Side-chain replacements in a nanobody directed at Otu1

The target is the putative ubiquitin thioesterase Otu1 of Schizosaccharomyces pombe.

Target sequence: MSSLRLRLKYENQSAVETVEANATVGSFLDLVAAKFSLPRNSIALKFGFPPQDIPLVNSDVPLSTLVSSGQQILVLKNAATSFSTNEPAKPPIPNAATKPTFPPQTEISNPPAVSHQSKNTSQDPPYVSTPIGDIALRVMPDDNSCLFRALSKPLGFSPYELREIVANQVLSNPDIYSTAILGKPSIEYASWIRKETSWGGYIELSILSSHFGVEICSVDVKTGRVDSYNPQPATGQRTYIVYSGIHYDLAALAAVLWDTDVDVVLFDASDVTITPYVQQLASLLKNMHYYTDTASFSIRCTICGTGLVGEKDATAHALATGHTQFGEY

Starting nanobody, numbered sequentially along the chain: DVQLVESGGGLVQPGGSLRLSCAASGFTFSHYEVGWFRQAPGKEREFIGAISGGGSYTYYAVSEKGRFTISRDNSKNTLYLQMNSLRPEDTAVYYCAADFGTSYEWRSPTAYDYWGQGTLVTVSS

A model of the two together, with the target as the first chain:
Amino acid sequence: MSSLRLRLKYENQSAVETVEANATVGSFLDLVAAKFSLPRNSIALKFGFPPQDIPLVNSDVPLSTLVSSGQQILVLKNAATSFSTNEPAKPPIPNAATKPTFPPQTEISNPPAVSHQSKNTSQDPPYVSTPIGDIALRVMPDDNSCLFRALSKPLGFSPYELREIVANQVLSNPDIYSTAILGKPSIEYASWIRKETSWGGYIELSILSSHFGVEICSVDVKTGRVDSYNPQPATGQRTYIVYSGIHYDLAALAAVLWDTDVDVVLFDASDVTITPYVQQLASLLKNMHYYTDTASFSIRCTICGTGLVGEKDATAHALATGHTQFGEY
Amino acid sequence: DVQLVESGGGLVQPGGSLRLSCAASGFTFSHYEVGWFRQAPGKEREFIGAISGGGSYTYYAVSEKGRFTISRDNSKNTLYLQMNSLRPEDTAVYYCAADFGTSYEWRSPTAYDYWGQGTLVTVSS
């Protein structure tokens, strides 16, 4: 890789930085110190899930041997040193606002909003107990960005940024991403995937897997099938998403079921035990009927990927969404 | 620097309406999901709702169904909360917050990387 794109988080501040792939730990530490106005000797850096220390004593080591592009780097100040007052960064929850005057938008923007809000935060998520801990489902909002939302934490970028990465890869490789593969010219596909209303699928998973070097395993709730998107080259890390027919969620090793901040969402790709555990979670979800049966679909909306049964369903879909392009499922 | 500044809080009678604004700067506003929370005295921060970067999707806490409307104007880098049929239990400090995509629990305060200072809304006669 010629560069690393990293999300830096210091208390309530975030920044995305791109560094040269040959940048050293020392040069990166200088960048972080300058970025957040911190004494260099007071900085600790952690990466990954669970957070692991970046060894700072070997400052000549290339950063790329320790972290991968797309990871979040936690920046911490030495606990014995008081927080700098450069930013007043310790308010409790912040205060103050003004009002909008609109009719309710949710009924129009979120038709049957009840289906988007069916999960109750006061209850434990679906999970299975395993010898390594609880493998839990982290449910994404029911919108067309769910694939990108599920991958945001393991890959370290927002859904918008992940869509941009996909779009740029499609444009940079038109011989691979031909009209025959995409169903439309690469320029049109790139414009389409940038829209937050466009569903991602296997093309996006393959691109993101290869871009970040992370194996992405999609576990189908109804069948238990594992579709693996294998990067070239590989970092040796793997993440698991859970596919329910029209929706993607994330599987996480939850140290605390109700505290997603301490989830483990990246696993050693050589650990053969994790996939069966996620398949146990999928089996639980199947028994809960947490899936849409796609086997009866004869057509698919090529705009959002929704599976449909016949002309009546296609007409209803077009009326509900405005999407009028369909192909065989 | 990322800044979120709420405005529009104040005293309002029960049954009244109030519109809150949140002015955003220091980041490309339209790229990120933003949301509203509130905190009554002695209580935890409570999710009100969120809106996607482009404004195509809105999400609301079940308890606020039908009374509150979230919107955004990306040309003005501003997030709004329209509150109708206000009740005394709506008295709280209201916060806007931005989610840079580092968390997937969008209803939790921990999903949001940056916060405004908040605005006080008091509903009483």
């Amino acid at each position: 890789m010629s560069s690393l794109r990293l999300r830096l988080k210091y208390e309530n501040q975030s920044a995305v930085e791109t560094v040269e792939a040959n940048a050293t730990v020392g040069s990166f530490l200088d960048l972080v110190a300058a970025k957040f106005s911190l004494p260099r000797n007071s900085i600790a850096l952690k990466f990954g899930f669970p957070p692991q220390d970046i060894p700072l004593v070997n400052s000549d080591v290339p950063l790329s041997t320790l972290v991968s592009s797309g990871q979040q780097i936690l920046v911490l100040k030495n606990a014995a040193t008081s927080f700098s007052t450069n930013e007043p960064a310790k308010p409790p929850i912040p205060n103050a606002a003004t009002k909008p005057t609109f009719p309710p938008q949710t009924e129009i923007s979120n038709p049957p909003a009840v289906s988007h809000q069916s999960k109750n935060t006061s209850q434990d998520p679906p999970y299975v107990s395993t010898p390594i801990g609880d493998i839990a489902l982290r449910v994404m909002p029911d919108d067309n960005s769910c694939l990108f939302r599920a991958l945001s934490k393991p890959l370290g970028f927002s859904p918008y940024e992940l869509r941009e990465i996909v779009a740029n890869q499609v444009l940079s490789n038109p011989d691979i991403y031909s009209t025959a593969i995409l169903g439309k010219p690469s320029i049109e596909y790139a414009s389409w995937i940038r829209k937050e209303t466009s569903w991602g699928g296997y093309i996006e998973l393959s691109i993101l897997s290869s871009h970040f070097g992370v194996e992405i395993c999609s576990v189908d709730v109804k069948t238990g099938r594992v579709d693996s998107y294998n990067p070239q080259p590989a970092t040796g890390q793997r993440t698991y998403i859970v596919y329910s027919g029209i929706h993607y969620d994330l599987a996480a090793l939850a140290a605390v079921l109700w505290d997603t901040d301490v989830d483990v969402v990246l696993f050693d790709a050589s650990d053969v035990t994790i996939t069966p555990y996620v398949q146990q979670l999928a089996s639980l979800l199947k028994n809960m009927h947490y899936y849409t049966d796609t086997a009866s679909f004869s057509i698919r909306c090529t705009i959002c990927g929704t599976g449909l049964v016949g002309e009546k369903d296609a007409t209803a879909h077009a009326l509900a969404t405005g999407h009028t392009q369909f192909g065989e499922y | 620097d990322v800044q979120l500044v709420e405005s529009g809080g104040g005293l309002v009678q029960p049954g009244g309406s109030l519109r809150l604004s949140c002015a955003a700067s220091g980041f490309t506003f339209s790229h990120y999901e933003v949301g509203w929370f509130r905190q009554a005295p002695g209580k935890e921060r409570e999710f009100i709702g969120a809106i996607s970067g482009g404004g195509s999707y809105t999400y609301y806490a079940v308890s606020e169904k039908g009374r509150f409307t979230i919107s955004r104007d990306n040309s003005k880098n501003t997030l709004y909360l329209q509150m109708n049929s206000l009740r005394p239990e709506d008295t709280a400090v209201y916060y806007c917050a931005a989610d840079f995509g580092t968390s997937y629990e969008w209803r939790s305060p921990t999903a949001y990387d940056y916060w405004g200072q908040g605005t006080l809304v008091t509903v009483s006669s």

All structures here are predictions, and every statement about binding is computed from their interfaces rather than measured.

The first step puts aspartate in place of Glu33 in the binder's CDR1 and leucine in place of Ala50 in CDR2, and the modelled interaction stays about the same. Although the binder adopts a different pose, the shorter acid keeps the salt bridge to target Arg149. Neither alanine nor leucine at position 50 makes a lasting contact with the target. The starting design remains the running best.

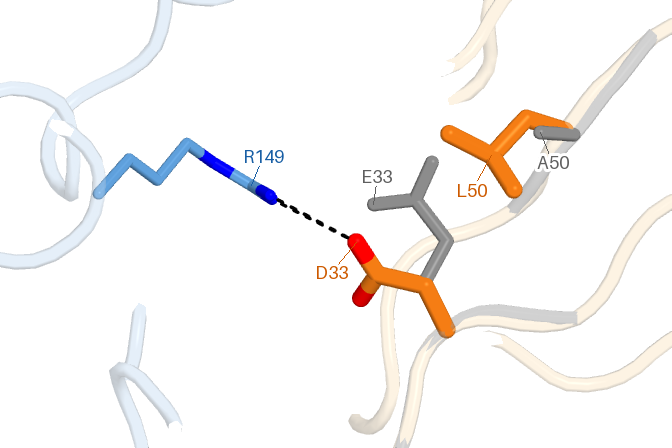
Aspartate in place of Glu33 and leucine in place of Ala50, with old side chains gray and overlaid on the new pose, new ones orange, and target Arg149 blue. The close-ups each come from a single predicted structure, whose polar contacts are dashed; the text counts only contacts that most of the models share.

With tyrosine in place of Glu33, the binder is about as likely to bind, by the model. The salt bridge to target Arg149 gives way to a hydrogen bond with target Asp143. As the pose shifts, binder Asp99 and the backbone of binder Ser103 take up the arginine, which may compensate. The replacement is not kept.

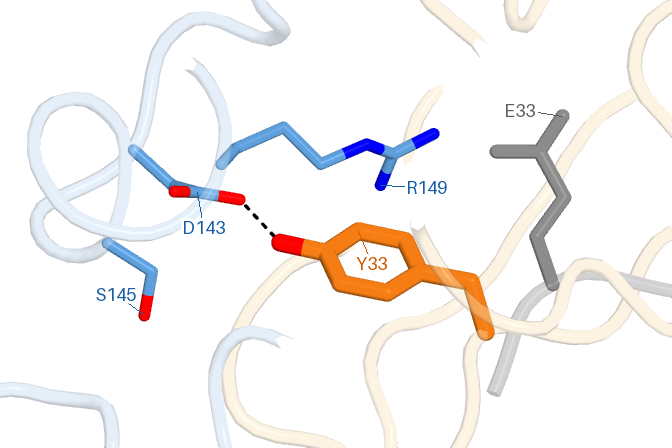
Tyrosine in place of Glu33, with target Asp143, Ser145 and Arg149.

Aspartate in place of Glu33 is next paired with arginine in place of Thr110 in CDR3, and the modelled interaction gets stronger. Asp33 retains the bridge to target Arg149. Where threonine only grazed target Asp261, the long, positive arginine forms salt bridges with target Asp259 and Asp261 and a hydrogen bond to the backbone of target Trp258. Binder Glu105 also gains a hydrogen bond to target Thr260. Charge pairing with this acidic loop is a plausible cause, though the arginine is not tested alone. Both replacements enter the running best.

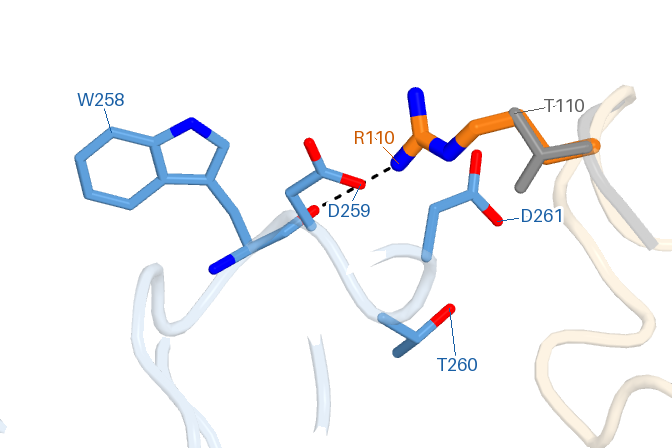
Arginine in place of Thr110, with target Trp258, Asp259, Thr260 and Asp261.

Threonine in place of Arg110, together with glutamate in place of Ala111, makes the modelled interaction slightly weaker. The arginine's salt bridges disappear, as does the hydrogen bond from binder Glu105. The new glutamate bonds to target Thr260 but lies near target Asp261, so lost attraction and added repulsion may both contribute. The running best is unchanged.

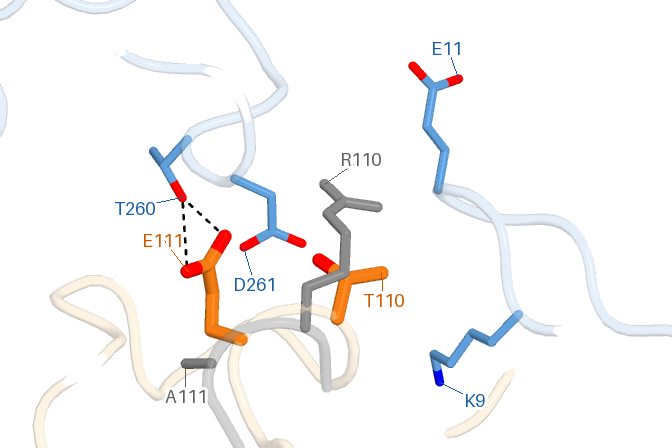
Threonine in place of Arg110 and glutamate in place of Ala111, with target Lys9, Glu11, Thr260 and Asp261.

The next step puts glutamate in place of Gly54 in CDR2 and tyrosine in place of Trp106 in CDR3, giving a design slightly more likely to bind, by the model. Glu54 keeps the backbone hydrogen bond to target Glu196 and now rests against that residue, despite their like charges. Tyrosine lies on target Pro141 as tryptophan did, while binder Glu105 loses touch with target Thr260. The added packing may outweigh the repulsion, but the two replacements cannot be separated here. Both are carried forward.

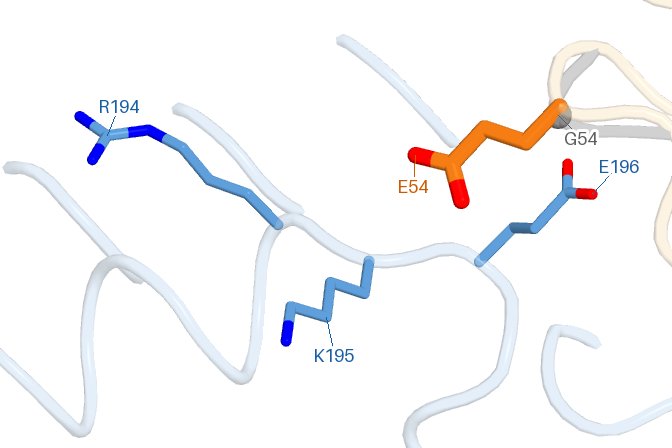
Glutamate in place of Gly54, with target Arg194, Lys195 and Glu196.

Glycine in place of Glu54, lysine in place of Ala98 and phenylalanine in place of Tyr106 leave the modelled interaction essentially unchanged. Glycine holds target Glu196 through its backbone alone, and phenylalanine still covers target Pro141. Position 98, at the base of CDR3, has no persistent target contact with either side chain, though binder Glu105 settles back against target Thr260. None of the replacements is kept.

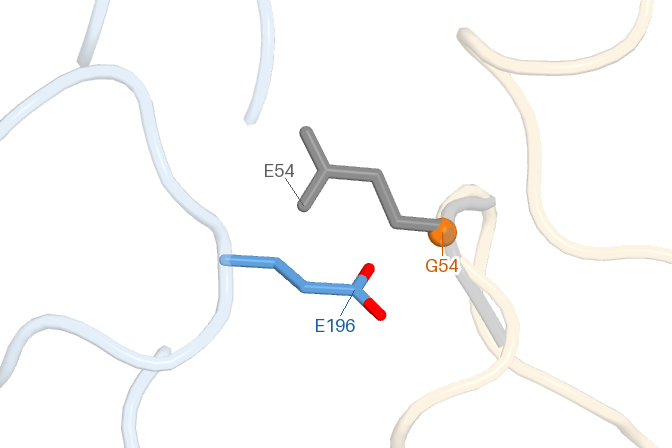
Glycine in place of Glu54, with target Glu196.

When glycine in place of Glu54 and phenylalanine in place of Tyr106 come with leucine in place of Ser103 in CDR3, the modelled interaction gets weaker. Leucine reaches target Arg7, where serine had no regular partner. Target Tyr160 loses its hydrogen bond to binder His31 and bonds instead to binder Asp33 and the Gly53 backbone. The other two replacements were tolerated in the previous step, which casts suspicion on leucine, although Lys98 accompanied them there. The running best stands.

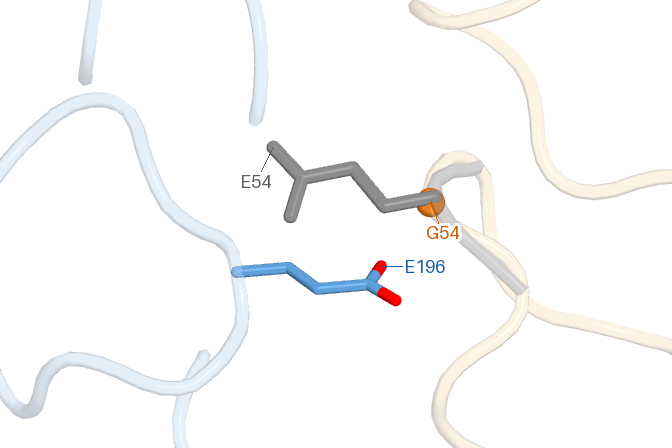
Glycine in place of Glu54, shown beside target Glu196.

A binder with tyrosine in place of Gly53, aspartate in place of Val62 and phenylalanine in place of Tyr106 is about as likely to bind as the running best, by the model. In CDR2, Tyr53 trades glycine's backbone hydrogen bond to target Glu196 for packing against target Tyr160 and Glu196 and a hydrogen bond to target Arg163. Framework position 62 stays out of regular contact, and the ring at 106 stays on target Pro141. The added contacts bring no net gain, and the set is dropped.

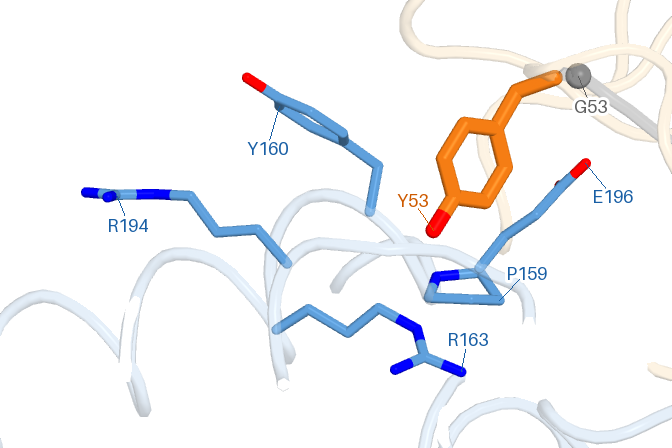
Tyrosine in place of Gly53, with target Pro159, Tyr160, Arg163, Arg194 and Glu196.

On its own, phenylalanine in place of Tyr106 makes little difference to the modelled interaction. Either ring sits against target Pro141, suggesting that the hydroxyl is dispensable. In the shifted pose, binder Val2 meets target Ser69 and Gly70, while binder His31 loses its hydrogen bond to target Tyr160. The running best keeps tyrosine.

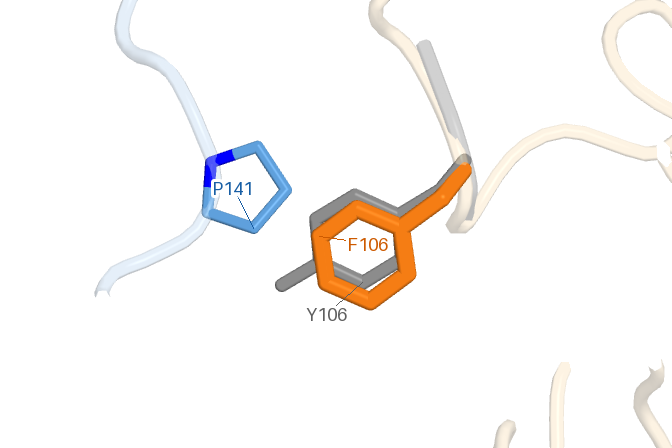
Phenylalanine in place of Tyr106, with target Pro141.

Lysine in place of Ala98, also on its own, makes the modelled interaction stronger. Neither residue engages the target consistently, and the only contact gained is between binder Glu105 and target Thr260, so the contacts do not readily explain the result. An indirect effect on the shape of CDR3 is possible. Lys98 joins the running best.

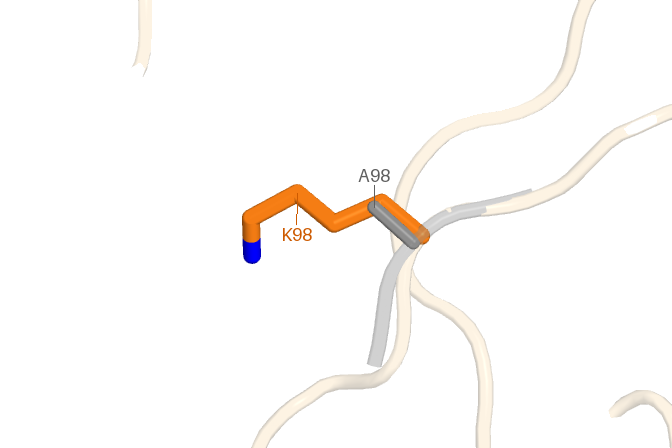
Lysine in place of Ala98, with no target residue near enough to draw.

With glycine in place of Glu54, alanine in place of Lys98 and valine in place of Thr102, the design is less likely to bind, by the model. Glycine gives up the packing against target Glu196 and a hydrogen bond to its backbone. In CDR3, valine keeps threonine's contacts with target Gly156 and Phe157 but not with target Ser152, which bonds to the backbone of binder Gly101 instead. Removing the helpful lysine could account for the decline, so valine cannot be singled out. The running best is retained.

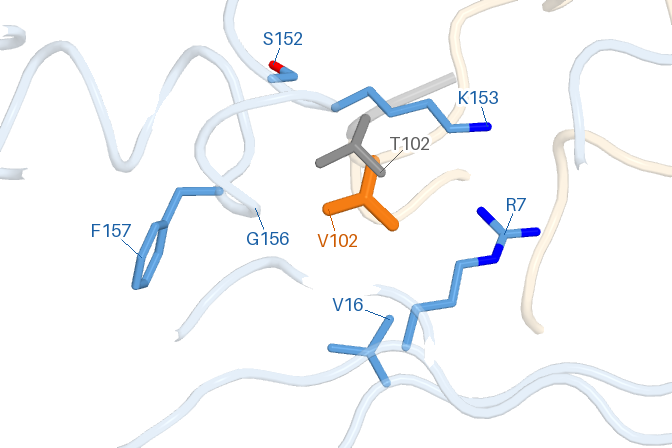
Valine in place of Thr102, with target Arg7, Val16, Ser152, Lys153, Gly156 and Phe157.

Tyrosine in place of Gly53 now returns as a single replacement, and the modelled interaction gets stronger. The ring again lies against target Tyr160 and Glu196, with a hydrogen bond to target Arg163, but this time the backbone bond to Glu196 survives. Tyrosine seems to fill space that glycine leaves open, adding contacts without sacrificing the old one. Its earlier appearance lacked Lys98 and included two other replacements, so the benefit appears to depend on context. Tyr53 is carried forward.

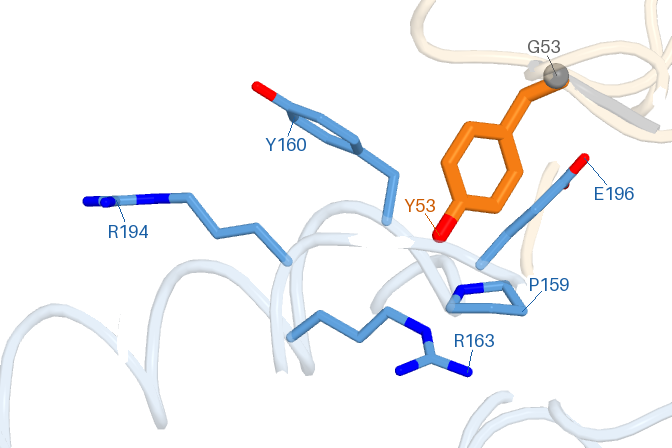
Tyrosine in place of Gly53, among target Pro159, Tyr160, Arg163, Arg194 and Glu196.

Glycine in place of Glu54, arginine in place of Phe100 and phenylalanine in place of Tyr106 leave the modelled interaction much as it was. In CDR3, position 100 exchanges packing against target Arg7 for a salt bridge with target Asp261. Target Glu196 loses its packing with position 54 and its bond to the backbone of binder Tyr53, while the contact with target Pro141 persists. Gains and losses may cancel, and nothing is kept.

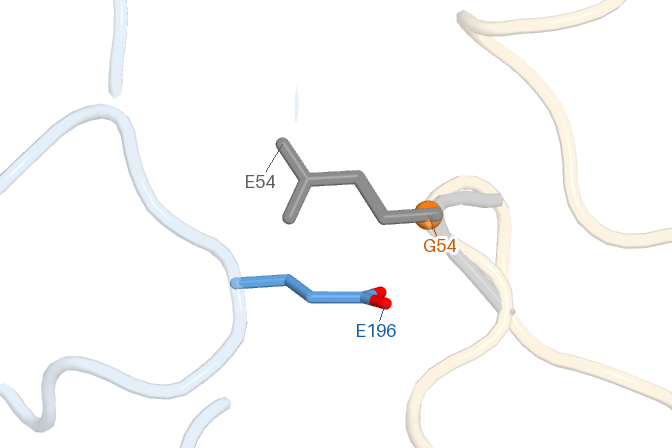
Glycine in place of Glu54, next to target Glu196.

Asparagine in place of Glu54, lysine in place of Gly55 and glutamine in place of Tyr114 make the modelled interaction far weaker. Positions 54 and 55 keep their backbone bonds to target Glu196, and position 114 in CDR3 has no stable target contact before or after. However, binder Tyr53 loses its hydrogen bonds to target Arg163 and Glu196, and binder Tyr57 loses one to target Asn144. New packing, including binder Arg45 against target Phe49 and Pro50, accompanies the shifted pose. CDR2 may need glycine's flexibility at 55, though no replacement is isolated. All three are discarded.

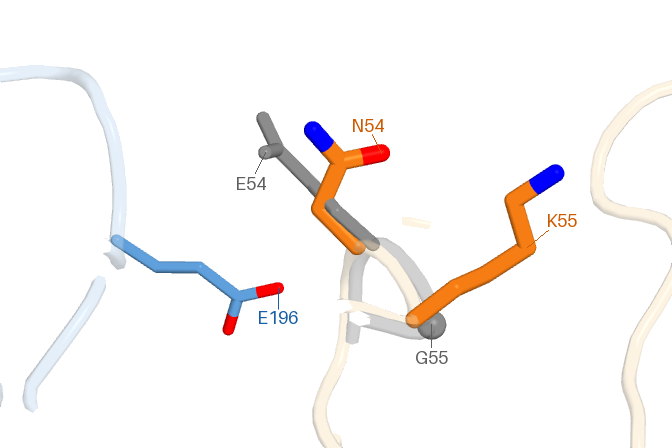
Asparagine in place of Glu54 and lysine in place of Gly55, with target Glu196.

Tyrosine in place of Phe100 and isoleucine in place of Arg110 yield a design about equally likely to bind, by the model. Tyr100 leaves target Arg7 for target Lys9, Glu11 and Asn12 and forms a hydrogen bond to target Asp261. Isoleucine forfeits the salt bridges but touches target Gln72 and Asp261, and its backbone bonds to target Lys9. The binder's framework also meets target Phe49. These contacts may substitute for the charge pairing, but the running best stays.

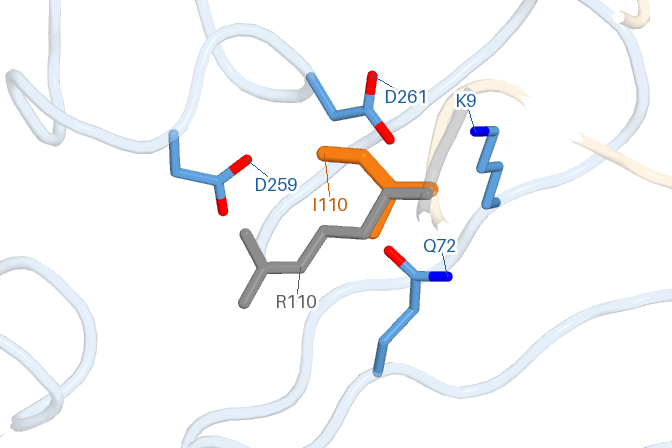
Isoleucine in place of Arg110, with target Lys9, Gln72, Asp259 and Asp261.

With glycine in place of Glu54, glutamate in place of Asp99 and phenylalanine in place of Tyr106, the modelled interaction holds about level. Neither acid at CDR3 position 99 has a steady partner on the target, and phenylalanine maintains the contact with target Pro141. Target Glu196 again loses its packing with position 54 and the backbone bond from binder Tyr53, apparently at little cost. These replacements are not adopted.

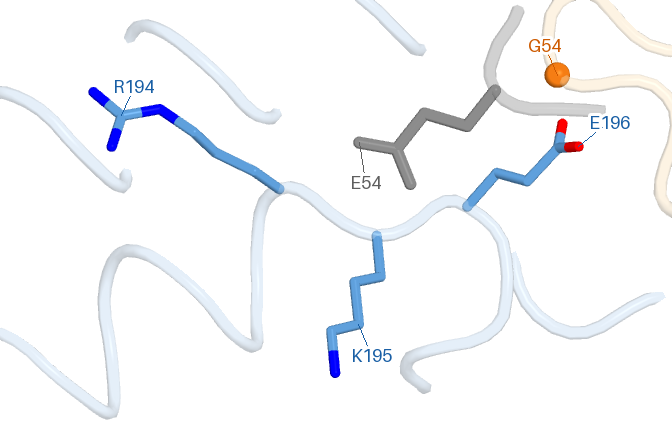
Glycine in place of Glu54, with target Arg194, Lys195 and Glu196.

The best design overall carries Asp33, Tyr53, Glu54, Lys98, Tyr106 and Arg110. It is far more likely to bind than the starting nanobody, by the model, and its interface is predicted with confidence.

Final sequence: DVQLVESGGGLVQPGGSLRLSCAASGFTFSHYDVGWFRQAPGKEREFIGAISYEGSYTYYAVSEKGRFTISRDNSKNTLYLQMNSLRPEDTAVYYCAKDFGTSYEYRSPRAYDYWGQGTLVTVSS

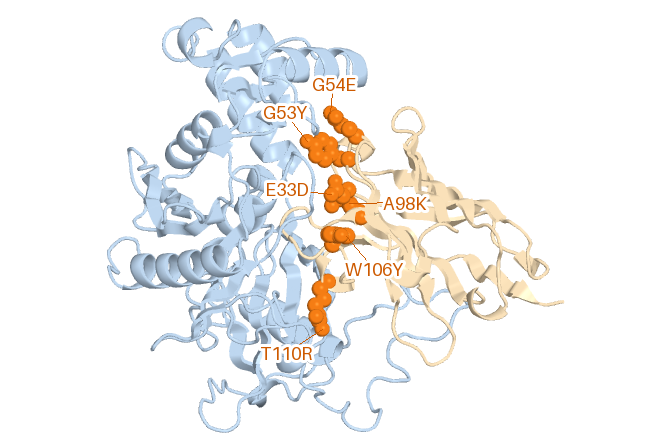
The final complex, with the target pale blue, the binder pale orange and side chains that differ from the start as orange spheres.

The predictions favor a binder whose CDR2 residues 52 to 56 surround target Glu196 with backbone and serine hydrogen bonds. Tyrosines supply both packing and polar contacts: binder Tyr53 at target Tyr160 and Arg163, binder Tyr57 and Tyr59 around target Asp143, and binder Tyr104 among target Arg138, Met140, Lys153, Leu250, Thr260 and Asp263. Binder His31 holds target Tyr160, and binder Thr102 rests against target Ser152, Gly156 and Phe157. Either acid at binder position 33 pairs with target Arg149, and each aromatic ring tried at 106 covers target Pro141. Arginine at 110 suits target Asp259 and Asp261, although isoleucine is tolerated alongside binder Tyr100. Only Tyr53 and Lys98 improve predicted binding as single replacements, the lysine without steady target contact.

The predictions disfavor the combinations that put lysine at binder position 55, put leucine at 103, remove Lys98, or exchange Arg110 for threonine while placing glutamate near the target's acidic loop. Each of these cautions comes from a step with several replacements, so it applies most firmly to the whole combination.